Mutating a minibinder against an N-acetyltransferase domain-containing protein

Target sequence: MHPDTPFNDALLTFSSTRLDYRPLTPDDWPFFLSLQRDDTVMRFVADPRSDAQRMQDFASRLPPWTPASTRWLCLLISEKHSGQPVGVTGFVMRGEGIAEVGFLLASAFQGQGYGYESLRAICRLAFEGCSLRRLVATVTGGNIASKKTLEKAGFLQEGTLRESYFIGGRWHDDWLFGLLARDSSPES

Starting binder sequence: MRRFRRFRRFDDPRFSDPVQLFDFLFQKIMEILFEIALAIIEKVKNSGSGDDNKDEADKLEKIVLDIYRELWLIHEDNLKKLEKKIKKAEKKR

The two are predicted to dock like this:
Amino acid sequence: MHPDTPFNDALLTFSSTRLDYRPLTPDDWPFFLSLQRDDTVMRFVADPRSDAQRMQDFASRLPPWTPASTRWLCLLISEKHSGQPVGVTGFVMRGEGIAEVGFLLASAFQGQGYGYESLRAICRLAFEGCSLRRLVATVTGGNIASKKTLEKAGFLQEGTLRESYFIGGRWHDDWLFGLLARDSSPES
Amino acid sequence: MRRFRRFRRFDDPRFSDPVQLFDFLFQKIMEILFEIALAIIEKVKNSGSGDDNKDEADKLEKIVLDIYRELWLIHEDNLKKLEKKIKKAEKKR
């Protein structure tokens, strides 16, 4: 018998204190596009791309997703009390029990602790739901807000790749972060 | 957070790594197909009176997204199959 038990995708719909999370649907395209078009959201992420490239990225993040996927897991973040979309969060598998995390918050929802809250929630999914052992994140040098959010969630800066990323017409450092499952346990 | 972008370039497209080459080619073909699809959608949106054209353009967008979701799933499966075949061929040496 083949031991392929289907991944329980019900794990991909969950909540935190103020936020709800679910996989993307095609109806989320206008919101996803609005994030990609907002320079304040994308400033440390990527230079502007065509809408065709943005749509291709969106399509690659639509379900189904499993831990065997090579595509990003991408969840819509919504505010519980208003139902408004806040941003997206997720990770991509890097092999050997490692995933790379990422998130984007709409500009109207930055600075309210939602980055930290959602990062904690995605870490719980990764470690507890997907049994991963390590999470990594790459932050463009100068993005202090993301650095602080990662450190608050227990990530440690593990390195700097000097002038490794071209964005906004110049080379920037990449700040490399890691978090181990055993260091995120409440029992440790 | 910068990692929600897709691959920006052919990362190590050496001929000795056909899995990465196959993935890169798929990404470039999909980009071209999306450009064509969006151009058609825009033409539909602009070709008539108001609200009916917008509704048809929205329907076309969803159809395009659904088709390309399925293509991504097929591609993922093909990458896994290709990787297995390469490993098998390497063991025959």

All structures and outcomes described here were predicted by computation and judged at the binding interface; none was measured.

Step 1. F7L changed Phe7 in the binder's N-terminal loop, which had no stable contact with the target. The mutation was predicted to be neutral and was not kept. Leu7 found no lasting partner either, so one hydrophobic side chain had apparently replaced another where little was asked of it.

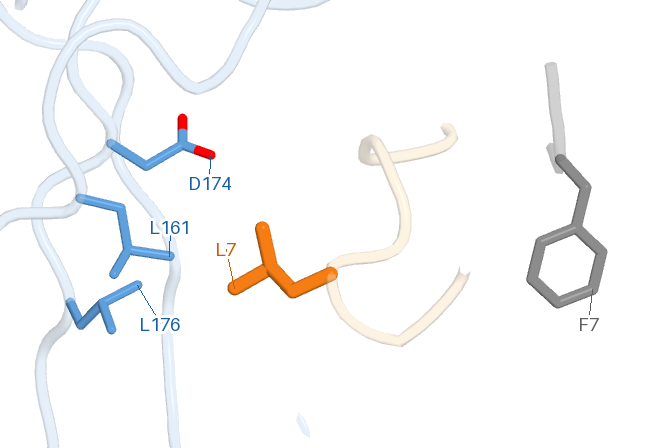
F7L near target Leu161, Asp174 and Leu176, with the old binder overlaid on the new pose, the old side chain gray, the new one orange and target residues blue. The close-ups each come from a single predicted structure, whose polar contacts are dashed; the description keeps to bonds found in a majority of the models.

Step 2. E31L replaced Glu31 in the binder's first helix, which lay against target Gln53 and hydrogen-bonded to Gln53 and Gln56. The variant was a better predicted binder and became the current lead. Leu31 gave up the hydrogen bonds and rested on Ala52 and Gln53, while binder Glu76 lost its packing against Thr70. Covering this stretch of target helix with a nonpolar side chain was probably worth more than polar bonds that compete with water.

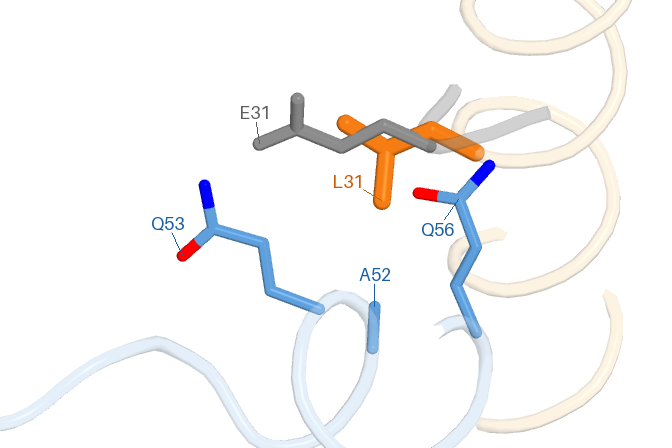
E31L beside target Ala52, Gln53 and Gln56.

Step 3. M1I+R2I+E76Y altered the binder's N-terminus and second helix. Met1 had nestled against target Val101, Gly102, Phe103 and Leu150, Arg2 had touched Tyr165 and formed a salt bridge with Asp174, and Glu76 had only grazed Ala68 through Arg71. The combination was predicted to be strongly deleterious and was dropped. No reliable binding mode emerged, leaving the new contacts unknown. Stiff, branched isoleucines may have fitted poorly where long, flexible side chains had reached into the target, but Tyr76 could also have been responsible.

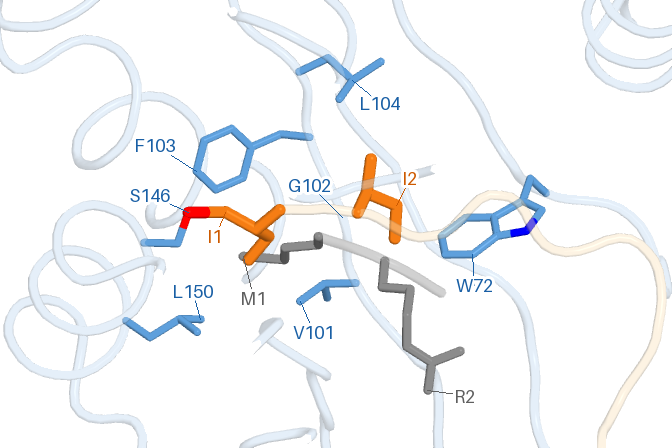
M1I and R2I with target Trp72, Val101 through Leu104, Ser146 and Leu150.

Step 4. F7L was tried again, now on the Leu31 lead, in which Phe7 still lacked a consistent target partner. Predicted binding was essentially unchanged, and the current lead stayed. Leu7 remained unengaged, although the binder shifted, bringing its Arg2 and Phe4 against target Phe103 and its Arg3 against Val45. The loop seemed able to adopt different arrangements of similar merit.

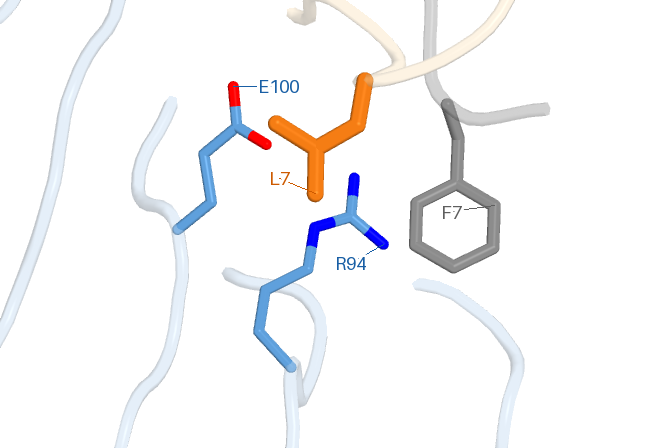
F7L near target Arg94 and Glu100, with the old binder overlaid on the new pose.

Step 5. R2Q+F7M+F34W changed binder Arg2, which met target Tyr165 and Asp174, the unengaged Phe7, and Phe34, which sat on Ala52, Met55 and Gln56. This was a much poorer predicted binder and was discarded. Its position on the target was too uncertain to assign contacts. Glutamine cannot form a salt bridge, and tryptophan may have been too bulky between the binder and target helices, but neither effect was tested alone.

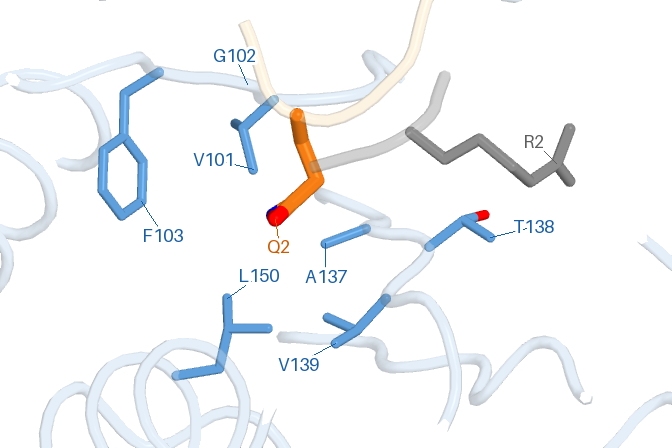
R2Q, with the variant overlaid on the earlier pose, among target Val101 through Phe103, Ala137 through Val139 and Leu150.

Step 6. F24D+W72Y replaced Phe24 in the first helix, which had no persistent target contact, and Trp72 in the second, which leaned on target Arg71. The pair was predicted to be beneficial and was carried forward. Asp24 stayed off the interface, whereas Tyr72 hydrogen-bonded to Gln56 and lay over Ala59 and Ser60, taking over packing that binder Tyr68 lost. Binder Arg3 also gained a salt bridge with Asp174. Tyrosine plausibly suited this partly polar patch by offering both a ring and a hydroxyl, though its contribution could not be separated from that of Asp24.

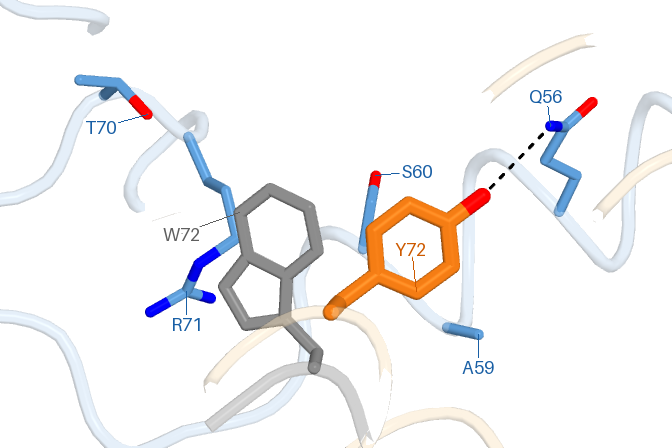
W72Y with target Gln56, Ala59, Ser60, Thr70 and Arg71.

Step 7. Q20Y+F34L+E61D involved binder Gln20, which had no regular target partner, Phe34, which covered target Ala52, Met55, Gln56 and Ala59, and Glu61, which touched Met55. The result was a better predicted binder and the new current lead. Tyr20 made no stable contact, Leu34 kept the old partners except Ala59, and Asp61 still touched Met55. As the binder repositioned, its Leu31 and Tyr72 gained packing against Gln56, while Arg3 lost Thr138 and its Asp174 salt bridge and Gln27 lost a hydrogen bond to Gln56. Smaller side chains at 34 and 61 may have let the helices seat more snugly, but the gain belonged to the set as a whole.

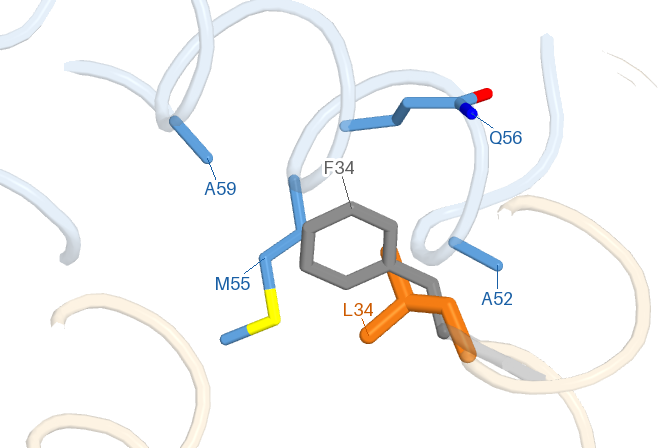
F34L against target Ala52, Met55, Gln56 and Ala59.

Step 8. D61W replaced Asp61 in the binder's second helix, which rested against target Met55. The mutation was predicted to be highly deleterious and was rejected. Trp61 reached Pro26, Trp29 and Met55, but the binder moved. Its Leu65 lost Trp29 and Met55 while picking up Leu62, and its Lys62 no longer lay against Asp27. The large indole probably crowded Leu65 out of its hydrophobic seat, so extra contact at one position came at a neighbor's expense.

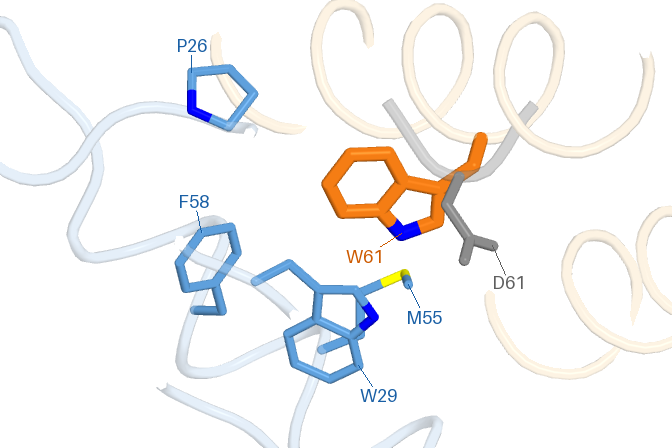
D61W with target Pro26, Trp29, Met55 and Phe58.

Step 9. F7L+L65I+I74E changed binder Phe7 and Ile74, neither in lasting contact with the target, and Leu65, which occupied the patch formed by target Pro26, Trp29, Met55, Phe58 and Ala59. The predicted effect was neutral, so the current lead was retained. Leu7 and Glu74 stayed unengaged, and in a shifted pose Ile65 kept all of leucine's partners but Ala59. The patch apparently accepted another aliphatic side chain of the same size.

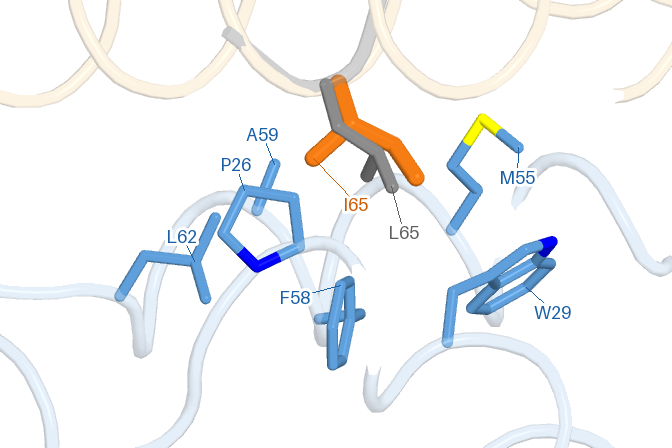
L65I with target Pro26, Trp29, Met55, Phe58, Ala59 and Leu62.

Step 10. L65A shortened the same binder leucine, which spanned target Pro26, Trp29, Met55, Phe58 and Ala59. It gave a poorer predicted binder and was not adopted. Ala65 reached only Met55 and Phe58, and binder Asp61 also lost touch with Met55. A methyl group was likely too small to fill a site that leucine and isoleucine could both cover.

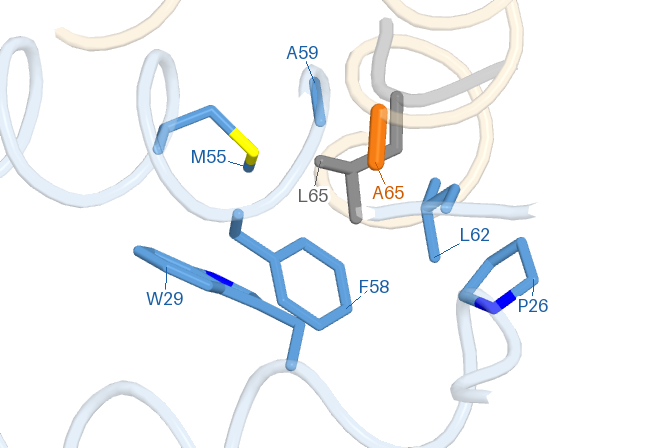
L65A with target Pro26, Trp29, Met55, Phe58, Ala59 and Leu62.

Step 11. R6G+F7L+Y68A replaced loop residues Arg6 and Phe7, both without stable target contacts, and Tyr68 in the second helix, which just brushed target Ala59. Together they were predicted to be beneficial, and the variant became the current lead. Gly6 had no steady partner, Leu7 skimmed Arg94, and Ala68 stayed marginally in touch with Ala59. Elsewhere, binder Gln27 regained its hydrogen bond to Gln56, Met30 met Gln56, and Leu38 met Asp51, while Leu31 and Tyr72 lost packing against Gln56 and Leu34 left Ala52. These exchanges did not clearly explain the gain. Since F7L alone had been neutral, a more flexible loop or the removal of an underused ring may have mattered more.

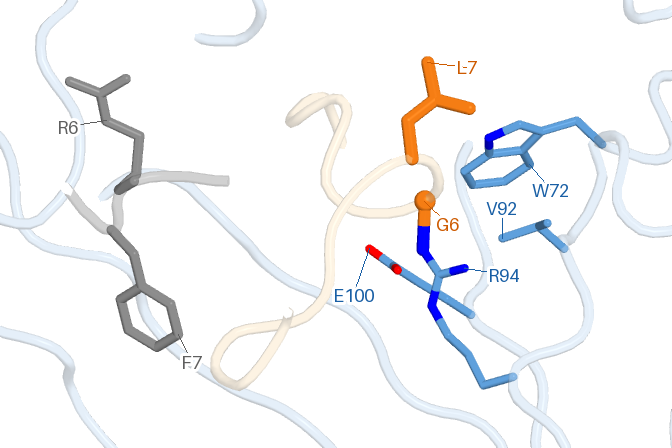
F7L and R6G near target Trp72, Val92, Arg94 and Glu100, with the old binder overlaid on the new pose.

Step 12. R2W+F4V changed binder Arg2, which touched target Val45 and paired with Asp174, and Phe4, which lay against Arg61. The variant was neither a better nor a poorer predicted binder and was set aside. In a rearranged pose, Trp2 lodged among Arg61, Trp72, Cys74, Val88, Thr89, Gly102, Phe103 and Leu104, Val4 touched Arg49, and binder Met1 formed a backbone hydrogen bond with Phe103. Burying the indole may have offset the lost salt bridge, suggesting that arginine was not the only workable residue at position 2.

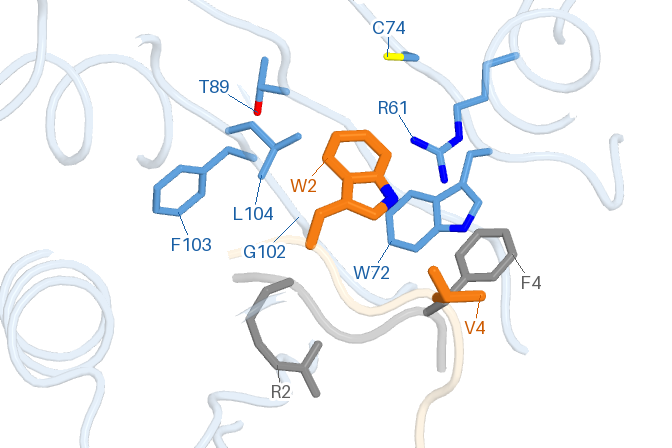
R2W and F4V with target Arg61, Trp72, Cys74, Thr89 and Gly102 through Leu104.

Step 13. K45R+K54A+K88E replaced binder lysines in both helices, none of which engaged the target. The set was predicted to be neutral and was not kept. The new residues were just as uninvolved, and charge changes away from the interface appeared to matter little.

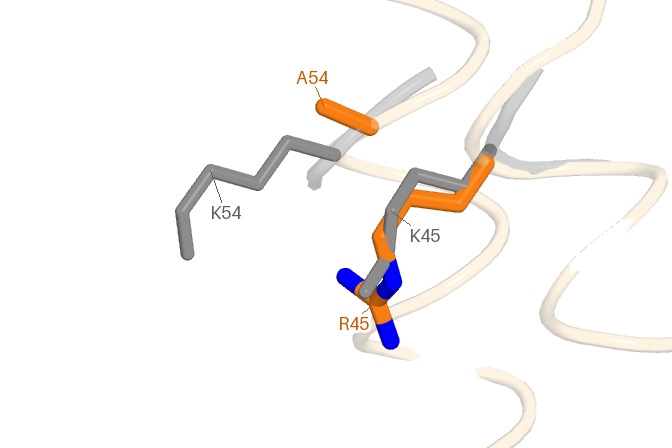
K45R and K54A, with no target residue near enough to be drawn.

Step 14. F4R+L34K+L65I changed binder Phe4, which contacted target Arg61, Leu34, which rested on Met55 and Gln56, and Leu65, seated between Pro26, Trp29, Met55, Phe58 and Ala59. A far poorer predicted binder resulted, and the current lead stood. The complex could not be modelled with confidence. Because Ile65 had been tolerated in step 9, suspicion fell on the new positive charges: Lys34 might have been buried against Met55, and Arg4 might have been repelled by Arg61.

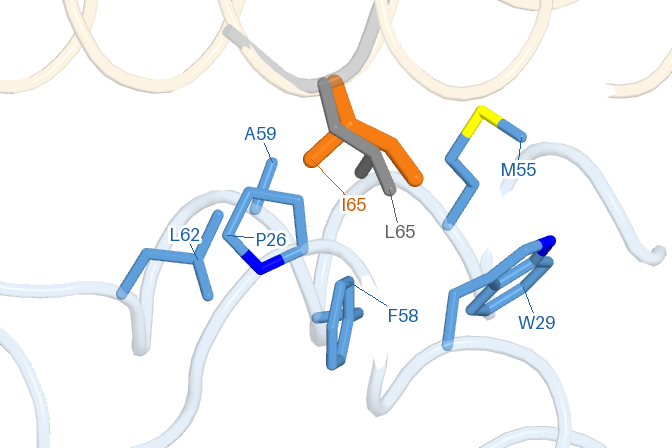
L65I with target Pro26, Trp29, Met55, Phe58, Ala59 and Leu62.

Step 15. L34E+E35A+A68V altered binder Leu34, on target Met55 and Gln56, Glu35, on Ala52, and Ala68, in faint contact with Ala59. These mutations were predicted to be severely deleterious and were not carried forward. Again no trustworthy pose was found. A charge at the otherwise nonpolar position 34 was a plausible cause, as in step 14, though Ala35 and Val68 could not be excluded.

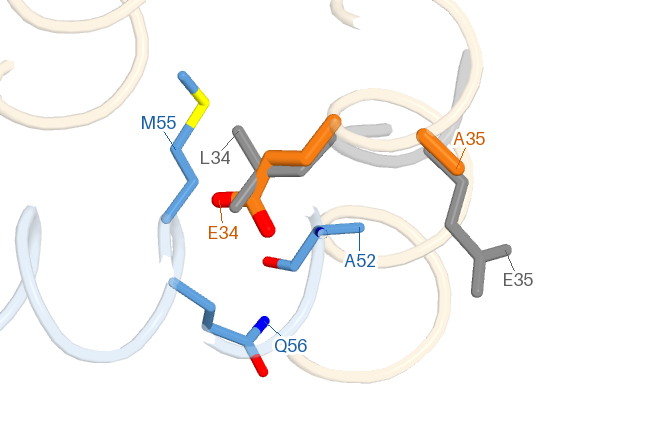
L34E and E35A beside target Ala52, Met55 and Gln56.

The best design overall came from step 11 and carried R6G+F7L+Q20Y+F24D+E31L+F34L+E61D+Y68A+W72Y. It was a far better predicted binder than the starting design, with a confidently modelled interface.

Final binder sequence: MRRFRGLRRFDDPRFSDPVYLFDDLFQKIMLILLEIALAIIEKVKNSGSGDDNKDEADKLDKIVLDIARELYLIHEDNLKKLEKKIKKAEKKR

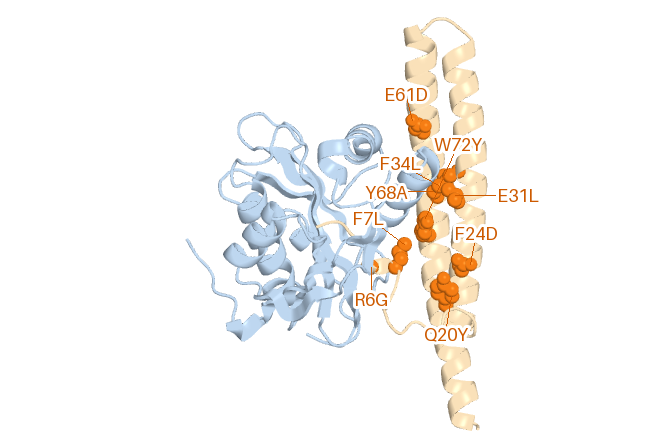
The whole final complex, with the target pale blue, the binder pale orange and side chains that differ from the start shown as orange spheres.

The predictions favored medium-sized aliphatic side chains along the target helix running from Asp51 to Ala59. Binder Leu31, Leu34 and Leu38 covered the surface around Ala52 and Met55, and Leu65 filled the patch bounded by Pro26, Trp29, Met55 and Phe58, where isoleucine also served. Polar contacts framed this core: binder Gln27 and Tyr72 hydrogen-bonded to target Gln56, Lys62 paired with Asp27, and Glu76 with Arg71. In the binder's loop, Met1 lay against Gly102, Phe103 and Leu150, while Arg2, Arg3 and Arg5 formed salt bridges with Asp174, although a buried tryptophan at position 2, alongside Val4, did about as well.

The clearest things to avoid were a bulky residue at binder position 61, where a short one left room for Leu65, and a very small one at position 65. Lysine, glutamate and tryptophan at position 34 were also disfavored, with less certainty because each came with other mutations. Changes confined to residues without target contacts offered little predicted benefit.